Biochemist: The target is a ferredoxin from Anaerolineaceae: MEGTLYQITERCTGCGVCRLWCPVKAIRGHKKSRHVILSSCISCGVCGRVCGFAAIIDDRGSLATRIAMRDWFKPAWDYGLCNGCGKCAEVCPAKCIEMVLTSEGTATHPFLSRPAMCIGCQFCKNCCEKMAIQSS

The starting binder is a nanobody, numbered sequentially along its chain: EVQLVESGGGLVQPGGSLRLSCTASGMDFYRFIMGWYRQAPGNQRELAATISHFDNTDYADSVKGRFTISRDKNTVYLQMNSLKPEDTAVYYCHLFYLDDDVDRLQYWGQGTQVTVSS

Folding the sequences together gives this model.
Amino acid sequence: MEGTLYQITERCTGCGVCRLWCPVKAIRGHKKSRHVILSSCISCGVCGRVCGFAAIIDDRGSLATRIAMRDWFKPAWDYGLCNGCGKCAEVCPAKCIEMVLTSEGTATHPFLSRPAMCIGCQFCKNCCEKMAIQSS
Amino acid sequence: EVQLVESGGGLVQPGGSLRLSCTASGMDFYRFIMGWYRQAPGNQRELAATISHFDNTDYADSVKGRFTISRDKNTVYLQMNSLKPEDTAVYYCHLFYLDDDVDRLQYWGQGTQVTVSS
Repeated sequence: MEGTLYQITERCTGCGVCRLWCPVKAIRGHKKSRHVILSSCISCGVCGRVCGFAAIIDDRGSLATRIAMRDWFKPAWDYGLCNGCGKCAEVCPAKCIEMVLTSEGTATHPFLSRPAMCIGCQFCKNCCEKMAIQSS
Repeated sequence: EVQLVESGGGLVQPGGSLRLSCTASGMDFYRFIMGWYRQAPGNQRELAATISHFDNTDYADSVKGRFTISRDKNTVYLQMNSLKPEDTAVYYCHLFYLDDDVDRLQYWGQGTQVTVSS
């Protein structure tokens, strides 16, 4: 199982940005010291997307690439395909998806209620059995 | 226009408590890392505490266990307990946007004086 965890390398400067962005608080460290990723990591990848020092190795052993936040994945739903199951809201580690009433008021569907909290992990897209979720 | 309104500073005896607050307006600060820096006379400005929108916090070692940072939307608070004379400083609200591929945005408050003296 240890080969499936994200890792922080010696390139880490101890800036703490990755720790501040971790939605599950799986990163520990002090300023100016190499940080460490704990086993509670969920492999969401946000630490690699925000690291300005190329210090993050992903769960496949590859160097994670920093990505500007404007280019991170954010979900958009095809409501014609969506069945309203709510799995995307349950899996979201940033809790930025809410189930809200449809315009008819008889059912619920997912909505990206706090888009600024989205961390680009794609867990919502990957869990969707109806393939109703694409990048916005 | 971005505005920061700081409050809660003042004069307090050693062992006392103060609660600083800083409310930001003029844009959506949801993604900003919010925090407090402090500067004593003759010293460089130093971090006291920061908080992210996931409530991940960072504290200077000198304040750990005594200060608690929290946030609610565009307002950041610093609860300061067990204050010592060494905590005397101007405390600055600091907002920071973390996207290095876009213009980095920082905003500083005007500062609020905290004086701890008997």

How does it sit?

Structural biologist: The structures and changes in binding here all come from computation, not measurement. The binder's CDR2 covers target residues R19 to K25, with F54 against the target's W21, P23, A94, M117 and I119. In CDR1, Y30 and R31 lie by the target's A116, while L98 in CDR3 touches the target's W21 and M69.

Biochemist: The first step edits the binder with Y30R+D100E. What happens?

Structural biologist: It is predicted to bind more weakly. Y30 rests on the target's R114, A116 and M117, and D100 in CDR3 grazes its R66. The edited binder has no reliable pose, so the contacts cannot say why. Both edits are dropped.

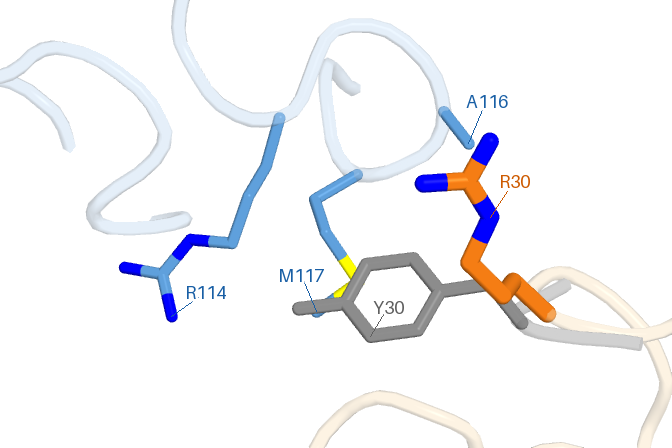
Y30R beside target R114, A116 and M117, with the old side chain gray, the new one orange and target residues blue. Here and below, any dashes link polar atoms that lie close in one sampled model; a bond that most other predictions lack is treated as absent in the text.

Biochemist: What about S52T+Y97L?

Structural biologist: That is computed to be unfavorable. S52 touches the target's L20 and hydrogen-bonds to its backbone, while Y97 has no lasting contact. Again the placement is too uncertain to interpret, and the starting design remains the baseline.

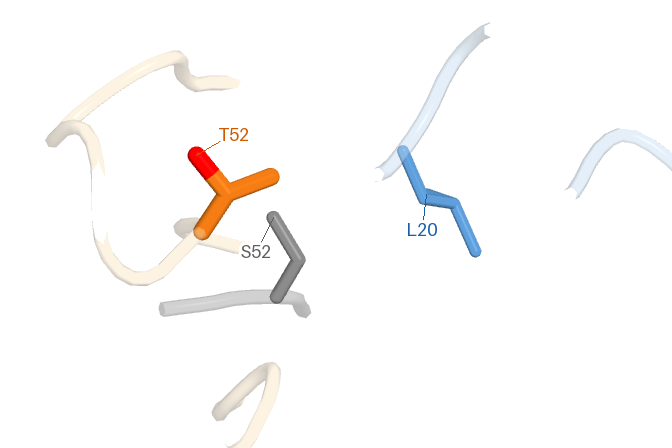
S52T beside target L20.

Biochemist: And I33P+D100E?

Structural biologist: This pair is predicted to bind far more tightly and becomes the baseline. I33 touches the target's L20, whereas P33 also reaches W21, and E100 gains a backbone hydrogen bond to the target's R66. The pose shifts, bringing the binder's Y30 and F32 onto target M69. Proline's compact, rigid ring may suit this nonpolar patch, though neither edit is tested alone.

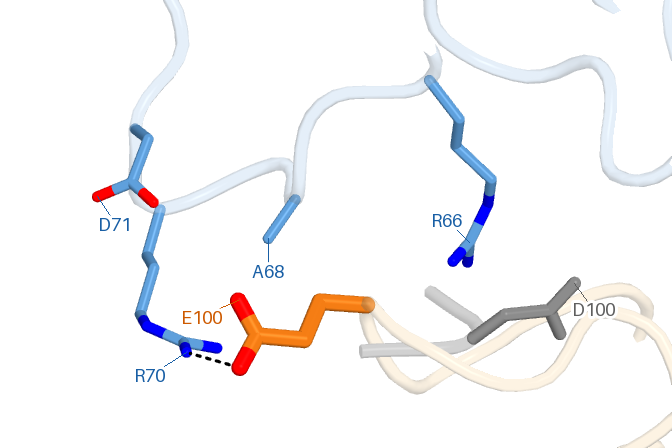
D100E near target R66, A68, R70 and D71.

Biochemist: From there, how does Y30R+H53Q fare?

Structural biologist: Binding is predicted to be weaker, so the baseline stays. As the pose moves, R30 gives up tyrosine's contact with target M69 and sits near another positive charge, the target's R114. Q53 still touches the target's W21 and M117 but lacks histidine's hydrogen bonds to the L20 and M117 backbones. Either change could contribute.

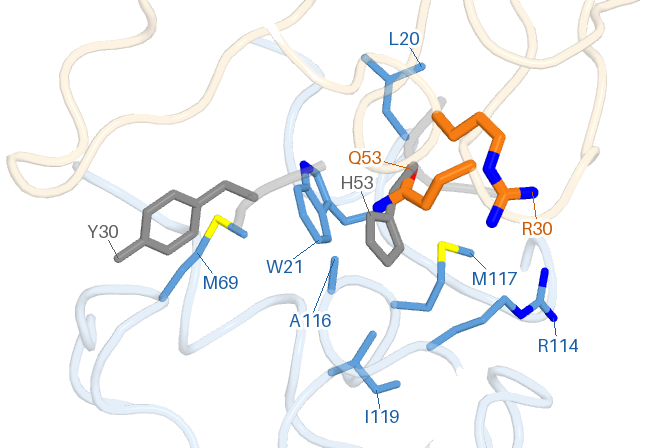
Y30R and H53Q among target L20, W21, M69, R114 and M117.

Biochemist: Next is S52T+D103N.

Structural biologist: The change is computed to be favorable, and both edits are kept. T52 stays against the target's L20 with an extra methyl group. N103 hydrogen-bonds to the target's R66, where D103 has no stable partner. The pose adjusts too: the binder's H53 now hydrogen-bonds to target W21, and Y30 returns to target M117. S52T also appears in a weaker pair, so its partner edit or the surrounding pose probably matters.

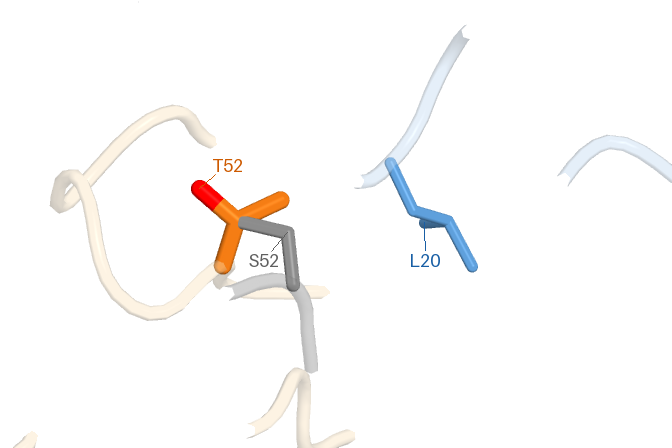
S52T next to target L20.

Biochemist: What does Y30E+L98F do?

Structural biologist: It is predicted to bind much more weakly and is discarded. In the baseline, Y30 leans on target M117, and L98 nestles among the target's V17, W21, V50 and M69. Phenylalanine may be too bulky there, but with no dependable pose and a second edit, that is conjecture.

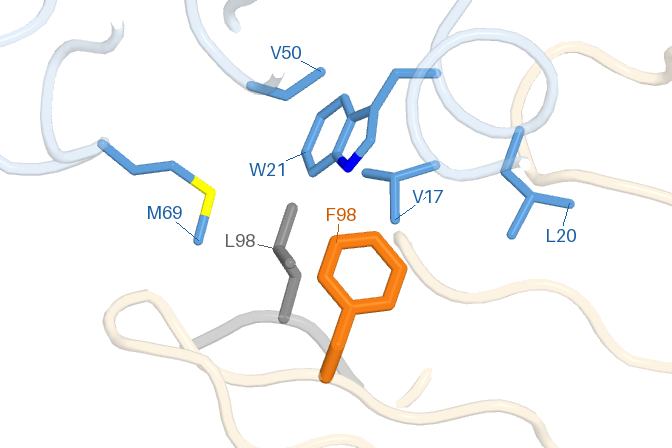
L98F among target V17, L20, W21, V50 and M69.

Biochemist: And N56G+T57R, in CDR2?

Structural biologist: Those are computed to be strongly unfavorable, and neither is kept. N56 hydrogen-bonds to the backbone of the target's C22 and P23 and lies against K25. Glycine, with no side chain, loses all of that. R57 keeps threonine's backbone bond to target K25. Losing the amide is a plausible cause, although arginine near that lysine could also hurt.

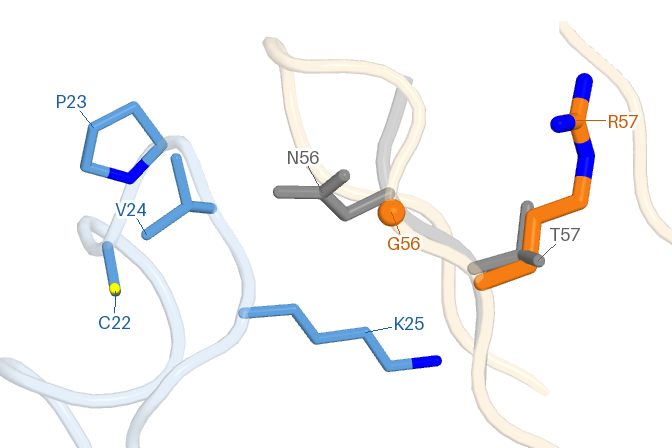
N56G and T57R alongside target C22, P23, V24 and K25.

Biochemist: How about Y30R+R31D?

Structural biologist: Tighter binding is predicted, making this the new baseline. D31 keeps arginine's contact with target A116 and adds a salt bridge to target R114. R30 leaves target M117 to lie along R114 and form a backbone hydrogen bond with it, despite their like charges. Y30R appears in two weaker pairs, so I infer that the neighboring acid may help accommodate it.

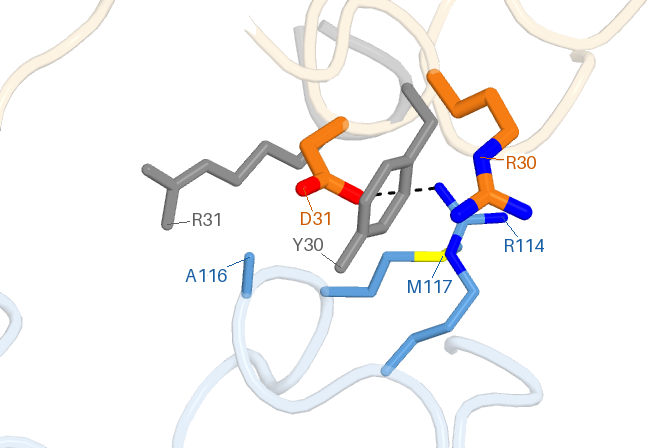
Y30R and R31D by target R114, A116 and M117.

Biochemist: What comes of H53Q+F96L?

Structural biologist: Predicted binding is about the same, and the baseline stands. Q53 loses histidine's hydrogen bond to target W21 and only brushes the surface. In CDR3, F96 spans the target's V17, L20 and W21, while the smaller leucine reaches just W21. The thinner contacts do not explain the unchanged outcome.

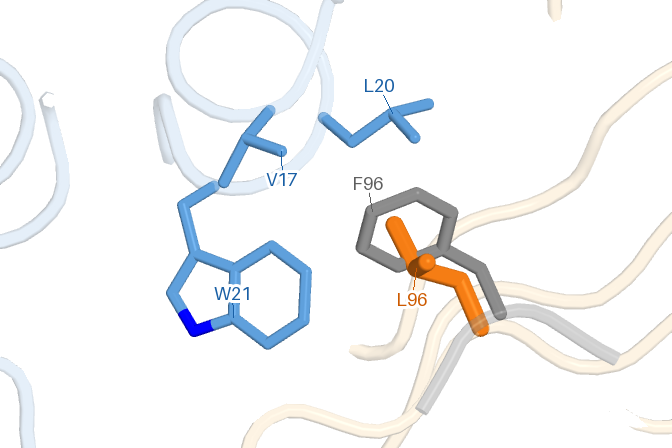
F96L near target V17, L20 and W21.

Biochemist: And D28I+Q106D?

Structural biologist: The pair is computed to be neutral and is not adopted. Neither position, in CDR1 or CDR3, holds on to the target before or after, which may explain the tolerance. Elsewhere, the binder's R104 trades its contact with target V17 for a hydrogen bond to the C15 backbone.

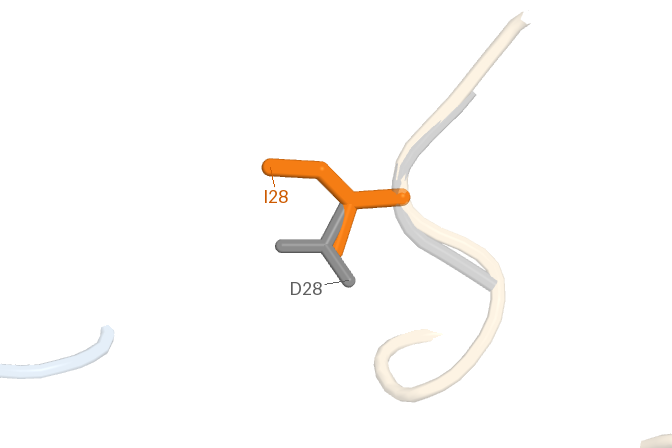
D28I, with no target residue close enough to be drawn.

Biochemist: What about R30L+T52W?

Structural biologist: A large loss of binding is predicted, so the baseline holds. The edits replace R30, which lies along target R114, and T52, which sits against target L20. Tryptophan could crowd a site that accepts serine and threonine, but no trustworthy pose emerges to confirm that or separate the edits.

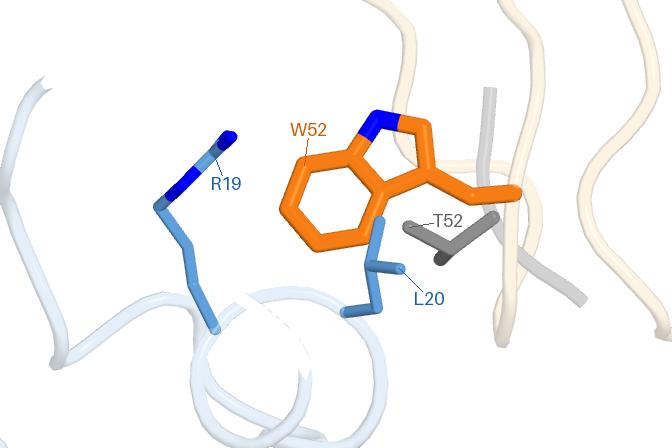
T52W beside target R19 and L20.

Biochemist: How does F29L+F32Y compare?

Structural biologist: Essentially no change is predicted, and these CDR1 edits are left out. Position 29 makes no regular contact with either side chain. F32 touches target W21 and the more polar Y32 does not, while the binder's F54 loses target M117. Those contacts seem dispensable here.

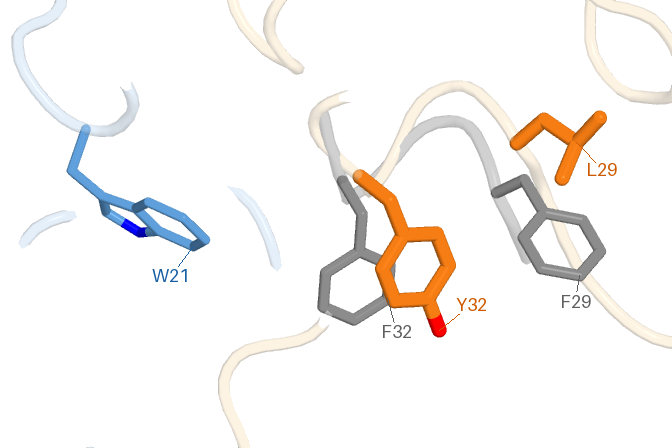
F29L and F32Y, shown with target W21.

Biochemist: And L98V+R104N, in CDR3?

Structural biologist: They are predicted to bind far more weakly and are set aside. Of leucine's partners on the target, V17, W21, V50 and M69, the shorter valine keeps only M69. R104 lies across the target's V17 and F53, whereas N104 hardly reaches V17. The binder's F32 and P33 also lose target W21, as does H53's hydrogen bond. An underfilled hydrophobic site may loosen the surrounding interface.

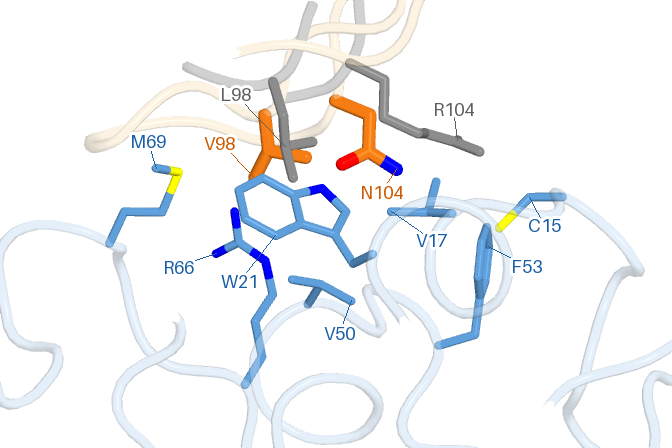
L98V and R104N among target V17, W21, V50, F53 and M69.

Biochemist: What happens with F54Y+T57F?

Structural biologist: That is computed to be very unfavorable, leaving the baseline in place. Y54 gains a hydrogen bond to the target's M117 backbone but loses phenylalanine's contacts with target C22 and I119. F57 retains the backbone bond to target K25. The hydroxyl may fit the nonpolar pocket poorly. However, both large replacements for T57 occur in much weaker pairs, so that position could share responsibility.

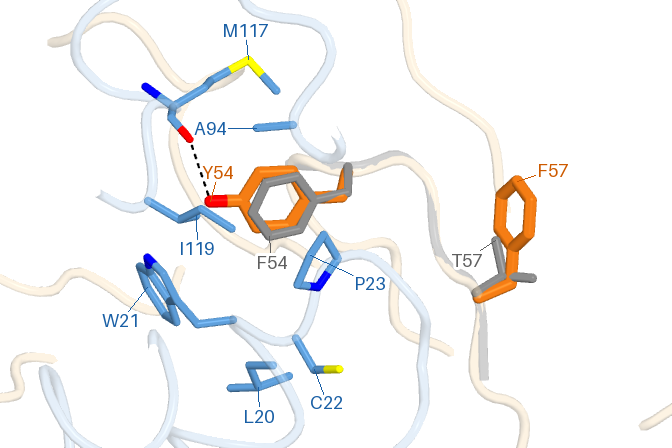
F54Y and T57F near target W21, C22, P23, A94, M117 and I119.

Biochemist: And H53Q+R104E?

Structural biologist: Binding is predicted to be roughly unchanged, so the baseline is retained. Q53 touches target M117 instead of W21. E104 keeps target V17 but loses target F53. Tolerating this charge reversal suggests that arginine is not essential, and that L98V may be the costlier half of L98V+R104N, though asparagine could behave differently from glutamate.

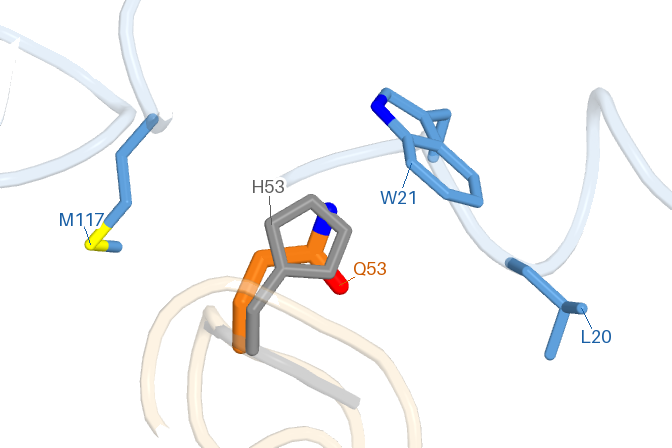
H53Q near target L20, W21 and M117.

Biochemist: Which design is best overall?

Structural biologist: The one carrying Y30R+R31D+I33P+S52T+D100E+D103N. It has a confidently modelled interface and is predicted to bind far more tightly than the start: EVQLVESGGGLVQPGGSLRLSCTASGMDFRDFPMGWYRQAPGNQRELAATITHFDNTDYADSVKGRFTISRDKNTVYLQMNSLKPEDTAVYYCHLFYLDEDVNRLQYWGQGTQVTVSS

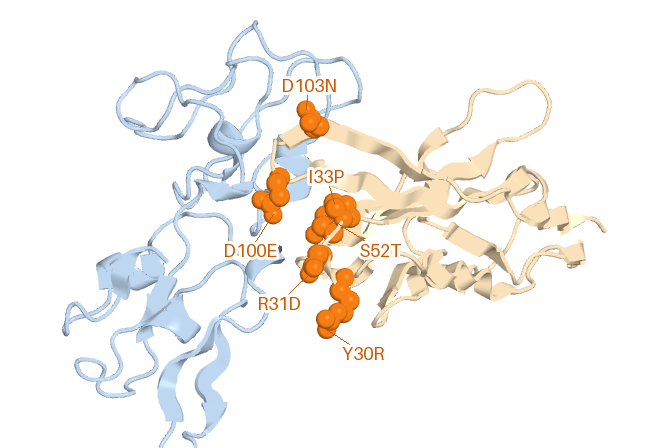
The final complex, with the target pale blue, the binder pale orange and side chains that differ from the start as orange spheres.

Biochemist: So what does this target want from a binder?

Structural biologist: The predictions favor closely fitted nonpolar side chains around the target's L20 and W21, though paired edits make each assignment tentative. On the binder, that means compact P33 and T52, phenylalanine at 54 in the pocket by target P23 and I119, and leucine at 98 between target V17 and M69.

Around that core, they favor polar groups with suitable partners. The binder's N56 amide holds the target's C22 and P23 backbone, and its acids D31, D58 and D101 pair with the target's R114, R19 and R70, respectively. E100 bonds to the target backbone at M69 and R70. N103's bond to target R66 does not persist in the final model, and R30 is favored only alongside D31.

Binder positions 28, 29, 32, 53, 96 and 106 look more forgiving, as does glutamate at 104. The predictions argue against resizing L98, removing the N56 side chain, adding a hydroxyl to F54, or putting bulky residues at 52 or 57.